Mutations at the interface of a minibinder designed against acylphosphatase

A phenylalanine in a surface loop is the most distinctive residue of this site on Acidiferrobacter acylphosphatase. Around it lie a largely nonpolar patch and a glutamate-rich segment near the N-terminus.

Target sequence: MGLREEAMGCVRLTVTGTVQGVGFRAYVRDEARRLFITGWVRNRANGSVEVLACGPETALEALTERIAKGPAGAQVMGLEREMADEGRVPESFLVRYDEI

Starting sequence of the 84-residue minibinder: REIDPDNLTEDDLRRFYRENARAFRAAGISYEEFLKMLGGSPREFNRKLARVLEHMPSSGRRRFFERIVALRQGYRERFRAELQ

Predicted structure:
Amino acid sequence: MGLREEAMGCVRLTVTGTVQGVGFRAYVRDEARRLFITGWVRNRANGSVEVLACGPETALEALTERIAKGPAGAQVMGLEREMADEGRVPESFLVRYDEI
Amino acid sequence: REIDPDNLTEDDLRRFYRENARAFRAAGISYEEFLKMLGGSPREFNRKLARVLEHMPSSGRRRFFERIVALRQGYRERFRAELQ
């Protein structure tokens, strides 16, 4: 038995460490777009970066590895992944801002 | 042979399909549909990609993914006029 389900899905990644103010969101956007993953990335008030990423599991694993490495100047200290219940799969990958 | 997106040839496309034909055919993806997926939207690409990956052993999925991403990059750059 070597075959696993590769259903399209979405995950939410919460990234902690020195991850804001270091080009992290642009890095995630560019990596996600290169890997053809849709979703968004945003800063959170608590200093973390939140990512919604949608695609097949193999692609999500690849993006997760890139995010764990981060851009120059970043230091990823933690990365939490959880399934996201996204009723509508995003069509592109965007940098989001928090609502006012 | 590694795929070079900057020098992608039609032979590279045919070879990749042949090397993975069992998975593509099991997913119902002909060579023509494979070319369409390379030129399609990210959502269309990912949907078909997930179908192909499901018919591959898990140990080979990452390498397949990395190669098809490179193919798609080169395909869209080299065959841009055909994507209108």

All structures and binding outcomes were computational predictions, and none was measured. Each trial mutated the best design so far, called the template, and was compared with it. Initially, binder helix 3 lay across target Glu6, Met8, Phe36 and Pro56, while helix 4 reached target Arg4, Leu35, Phe36 and the helix bearing Thr58 and Glu65.

Trial 1. What Val69Thr did to predicted binding, relative to the template, was reduce it. Both side chains, in binder helix 4, rested against target Phe36, and binder Arg61 gained a salt bridge to target Glu5. Threonine resembles valine in shape but replaces a methyl with a hydroxyl, which probably suited the aromatic ring less well.

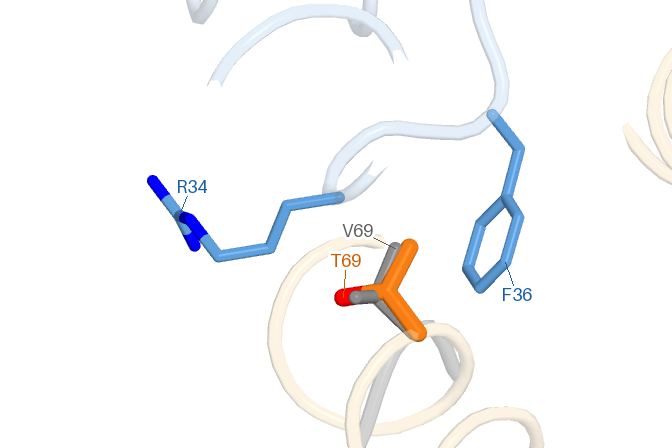
Val69Thr near target Arg34 and Phe36, with the old side chain in gray, the new one in orange and target residues in blue. Throughout, dashed lines are the polar contacts of just the one model drawn; a bond that most other predictions lack is treated as absent in the text.

Trial 2. All told, the Arg61Pro variant was predicted to bind more weakly. From helix 4, the arginine had formed a salt bridge with target Glu6 and a hydrogen bond to the backbone of target Arg4. Proline could supply neither and only grazed target Thr58. New contacts from binder Arg43 and Ala50 apparently did not compensate.

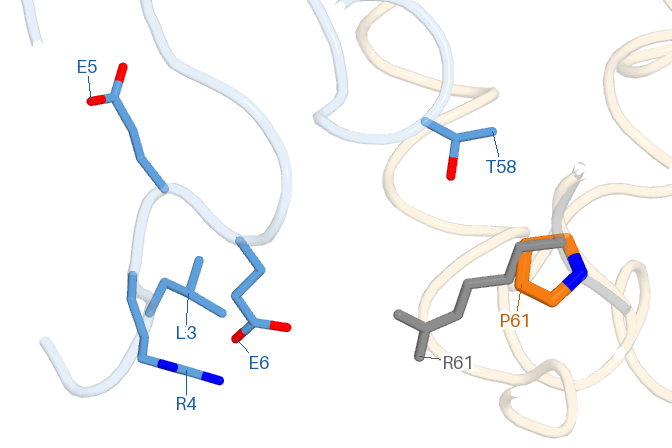
Arg61Pro with target Leu3, Arg4, Glu5, Glu6 and Thr58.

Trial 3. Gly60Glu/Phe65Leu, both in helix 4, amounted to an upgrade in predicted binding and became the template. Leucine kept the phenylalanine's contacts with target Thr58 and Ala59 but gave up Leu35 and Ala62. Elsewhere, binder Pro42, Ala50 and Val69 gained contacts with target Phe36, Pro56 and Arg34, respectively. Neither residue at position 60 engaged the target consistently, although replacing glycine can stabilize a helix. The contributions of the two mutations could not be separated.

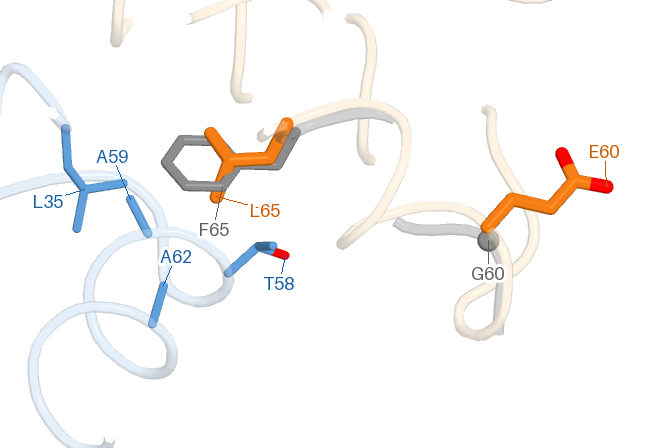
Gly60Glu/Phe65Leu with target Leu35, Thr58, Ala59 and Ala62.

Trial 4. The effect of Glu66Trp was to reduce predicted binding. The glutamate, in helix 4, had made no persistent contact with the target, whereas tryptophan reached target Arg34 and Leu35. No contacts were lost elsewhere, so the contacts did not explain the decline.

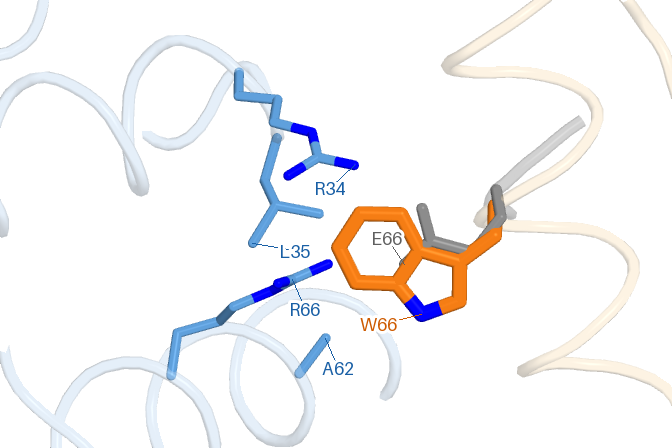
Glu66Trp with target Arg34, Leu35, Ala62 and Arg66.

Trial 5. Overall, the Leu53Ala variant was predicted to bind far more weakly. The leucine in helix 3 had lain against target Glu6, and with alanine the complex could no longer be modelled reliably. The larger side chain may have filled space needed to seat the binder, or supported the binder's own fold.

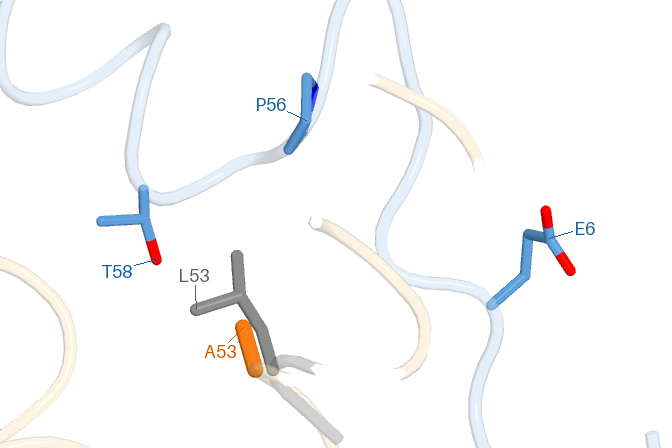
Leu53Ala with target Glu6, Pro56 and Thr58.

Trial 6. Glu54Ser counted as an upgrade to predicted binding and was carried forward. The glutamate, in helix 3, had pressed against target Glu5 and Glu6, placing like charges together. Serine stayed in contact with Glu5 and hydrogen-bonded to the backbone of Glu6. Relief of repulsion and the new bond plausibly both helped. Binder Arg43 also gained a hydrogen bond to the target Val89 backbone, while binder Pro42 drew back from target Phe36.

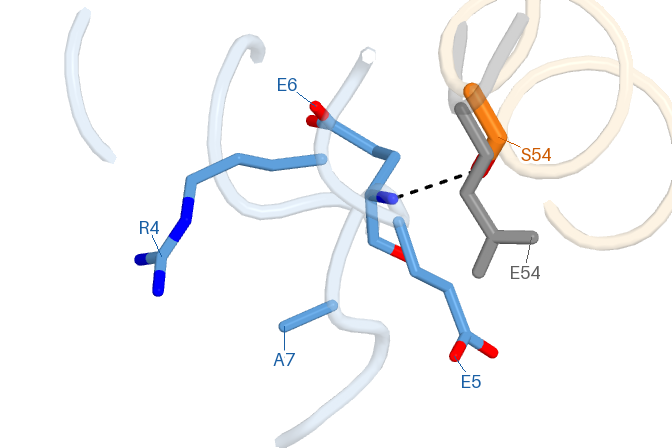
Glu54Ser with target Arg4, Glu5, Glu6 and Ala7.

Trial 7. What Pro42Arg did to predicted binding was reduce it sharply. The proline in helix 3 had only brushed target Phe36, Thr38 and Glu91. Arginine lay against the first two and hydrogen-bonded to the Glu91 backbone. However, binder Arg43 lost its bond to target Val89, and binder Asn46 lost contact with target Met8, suggesting that the longer side chain unsettled this end of the helix.

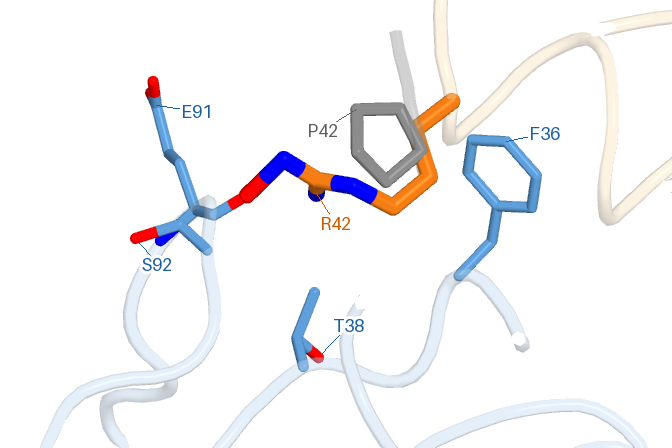
Pro42Arg with target Phe36, Thr38, Glu91 and Ser92.

Trial 8. All told, the Arg72Lys variant was predicted to bind far more strongly, and it became the template. Both residues leaned on target Phe36 from helix 4. The main difference was next door, where binder Gln73 now touched Phe36 and hydrogen-bonded to the backbone of target Arg34, although binder Arg43 lost its bond to target Val89. The slimmer lysine may have let helix 4 settle closer while retaining a positive charge beside the ring.

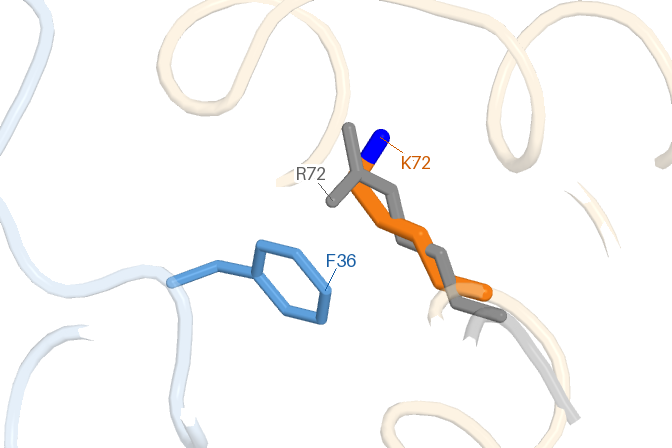
Arg72Lys beside target Phe36.

Trial 9. Arg61Asp/Arg76His, both in helix 4, represented a downgrade in predicted binding. Aspartate hydrogen-bonded to target Thr58 but lacked the arginine's salt bridge to target Glu6 and its bond to the Arg4 backbone. Binder Ser54 and Pro57 also detached from the target's N-terminal segment. At position 76, a glancing contact with target Phe36 disappeared. Charge reversal beside the target's glutamates was a likely cause, though it was not tested alone.

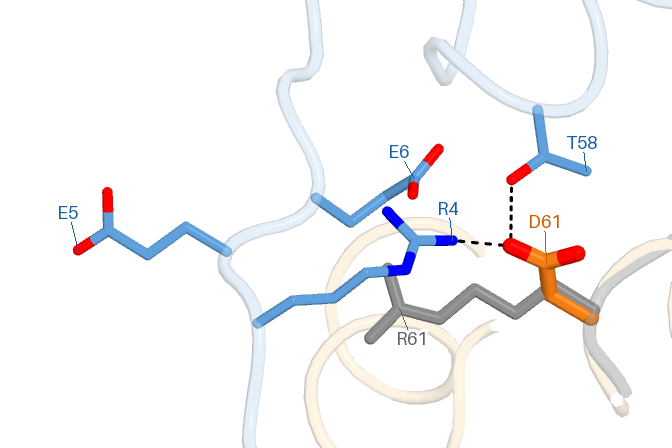
Arg61Asp with target Arg4, Glu5, Glu6 and Thr58.

Trial 10. The reversion Leu65Phe did essentially nothing to predicted binding, and leucine was retained. Phenylalanine kept the contacts with target Thr58 and Ala59 and recovered those with Leu35 and Ala62. This surface evidently accepted either hydrophobic residue, which cautioned against crediting leucine alone for the gain in trial 3.

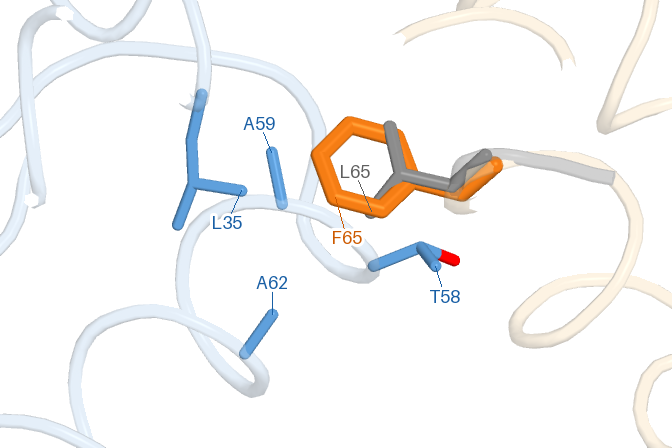
Leu65Phe with target Leu35, Thr58, Ala59 and Ala62.

Trial 11. On balance, the Lys72Met variant was predicted to bind more weakly. Methionine still touched target Phe36, but binder Gln73 lost both that ring and its bond to the target Arg34 backbone, and binder Val69 shifted from Phe36 to Arg34. Since arginine had also fared worse than lysine, neither a slender chain nor a positive charge alone appeared sufficient here.

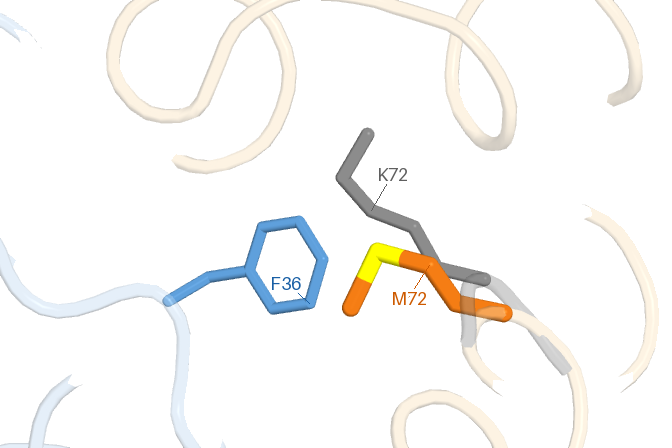
Lys72Met beside target Phe36.

Trial 12. Asn46Trp/Pro57Ile was a large downgrade in predicted binding. In helix 3, tryptophan preserved the asparagine's contacts with target Met8 and Pro56 and a hydrogen bond to the Phe36 backbone, and added contacts with Phe36 and Gly55. Binder Leu49, however, lost target Pro56. In the loop after helix 3, isoleucine touched target Leu3 as proline had. Crowding by the indole or a loosened loop could have been responsible.

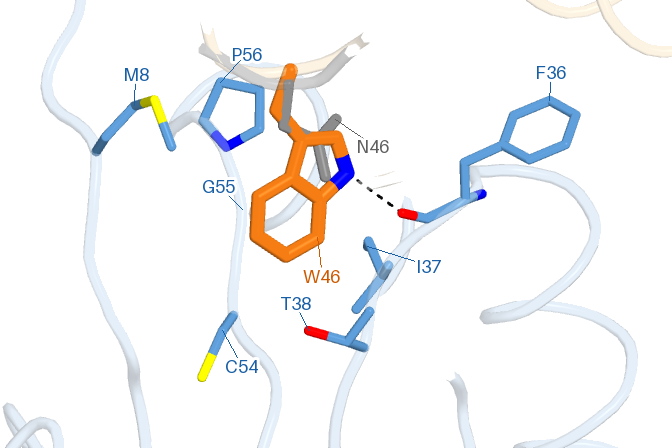
Asn46Trp with target Met8, Phe36, Gly55, Pro56 and neighboring residues.

Trial 13. The effect of Asn46Ile/Met56Arg was to reduce predicted binding greatly. Isoleucine contacted target Met8, Phe36 and Pro56 but gave up the hydrogen bond to the Phe36 backbone. In the binder loop, arginine lost the methionine's faint contact with target Leu3. Binder Leu49 again left target Pro56, which binder Leu53 now touched, and binder Gln73 lost its bond to target Arg34. Together with trial 12, this suggested that larger hydrophobic residues fitted position 46 poorly, although each came with another mutation.

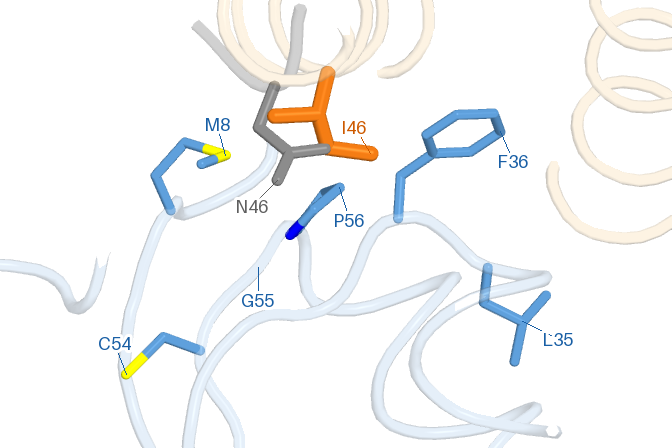
Asn46Ile with target Met8, Leu35, Phe36, Pro56 and neighboring residues.

Trial 14. All told, the Glu66Asp variant was predicted to bind no differently, and the template was kept. Neither acidic residue held a contact with the target, and binder Val69 lost its contact with target Leu35 at no evident cost. Shortening the side chain while preserving its charge was tolerated, unlike the earlier tryptophan.

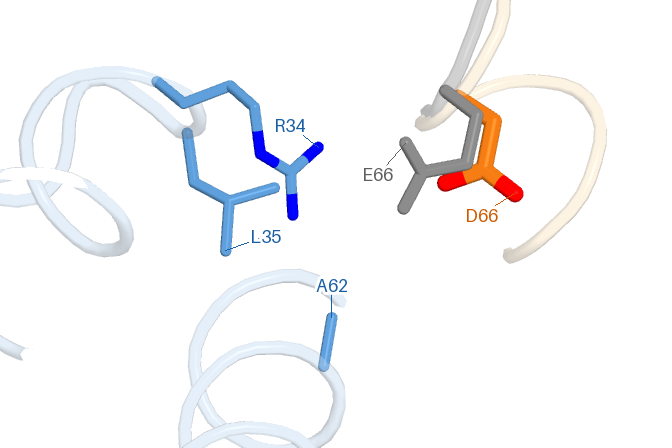
Glu66Asp with target Arg34, Leu35 and Ala62.

Trial 15. Gln73Trp amounted to a neutral mutation for predicted binding and was not adopted. Like glutamine, tryptophan touched target Phe36 and hydrogen-bonded to the Arg34 backbone, and it also lay against Arg34. Both side chains carry an NH donor, so the preserved bond may have mattered more than the added surface.

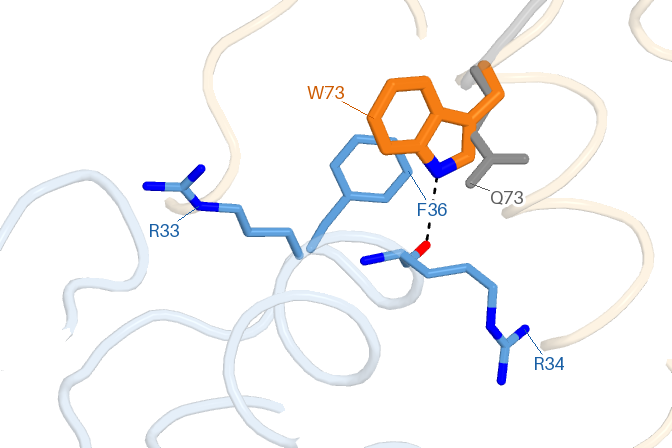
Gln73Trp with target Arg33, Arg34 and Phe36.

Trial 16. What Ser54Ala/Arg62Lys did to predicted binding was reduce it. Alanine touched target Arg4 but lost the serine's contact with Glu5 and its hydrogen bond to the Glu6 backbone. In helix 4, lysine kept the salt bridge to target Glu65 but not the arginine's contact with target Ala62. Either loss could have accounted for the result.

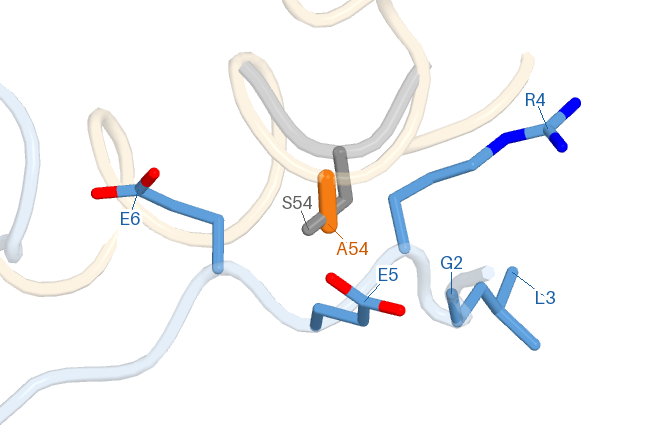
Ser54Ala with target Gly2, Leu3, Arg4, Glu5 and Glu6.

Trial 17. Taken together, Leu53Gln/Glu66Ala gave a variant predicted to bind more weakly. Glutamine kept the contact with target Glu6 and added a hydrogen bond to target Thr58. Position 66 remained clear of the target, while binder Val69 lost target Leu35 and binder Arg43 gained a salt bridge to target Glu91. Partly burying a polar amide in place of leucine may have been costly, but an effect of the alanine could not be excluded.

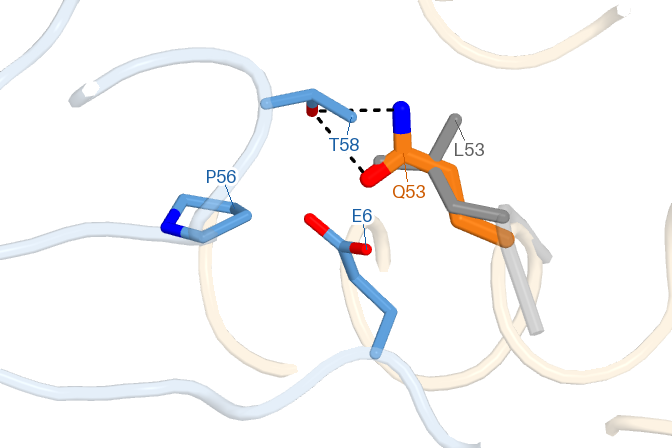
Leu53Gln with target Glu6, Pro56 and Thr58.

Trial 18. Phe45Leu counted as a downgrade to predicted binding. Leucine still met target Phe36 from helix 3, and binder Asn46, Leu65 and Ile68 gained contacts with that residue. Binder Gln73, however, lost both Phe36 and its bond to target Arg34, and binder Val69 lost target Leu35. The binder's aromatic ring may have held Phe36 in a position that suited helix 4.

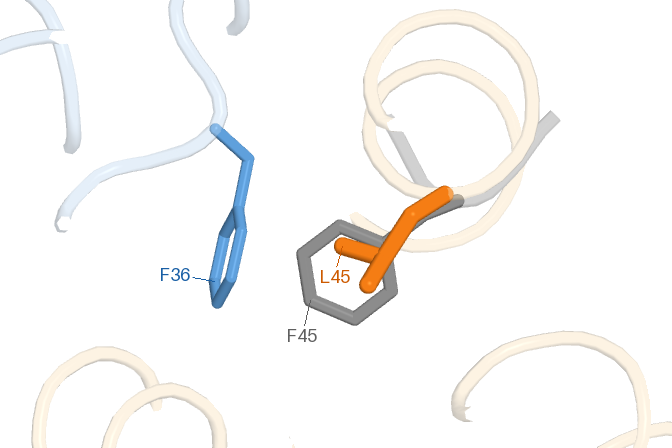
Phe45Leu beside target Phe36.

The best design was the template established in trial 8, carrying Glu54Ser/Gly60Glu/Phe65Leu/Arg72Lys. Its interface was modelled with confidence, and it was predicted to bind far more strongly than the starting design.

Final sequence: REIDPDNLTEDDLRRFYRENARAFRAAGISYEEFLKMLGGSPREFNRKLARVLSHMPSSERRRFLERIVALKQGYRERFRAELQ

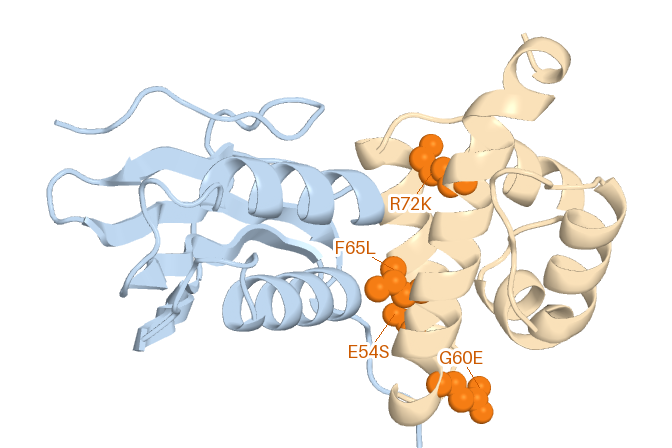
The final complex, with the target in pale blue, the binder in pale orange and side chains that differ from the start as orange spheres.

Around target Phe36, the predictions favored a compact proline at binder position 42, an aromatic ring at 45, nonpolar valine at 69 and lysine at 72. Glutamine or tryptophan at 73 could hydrogen-bond to the target Arg34 backbone. Binder Asn46, bonded to the Phe36 backbone, was best left in place, with Leu49 and Ala50 helping to cover target Pro56. Either leucine or phenylalanine at binder position 65 suited target Thr58 and Ala59.

Along the target's acidic N-terminal segment, the predictions favored leucine at binder position 53, a small neutral hydrogen-bonding residue at 54, and arginine at 61 to pair with target Glu6. Binder Arg62 supplied a further salt bridge to target Glu65. They argued against acidic residues facing target Glu5 and Glu6, truncation of binder Leu53, and added bulk at binder positions 42, 66 and probably 46. Extra contacts often brought no predicted benefit, particularly when neighboring residues lost their own.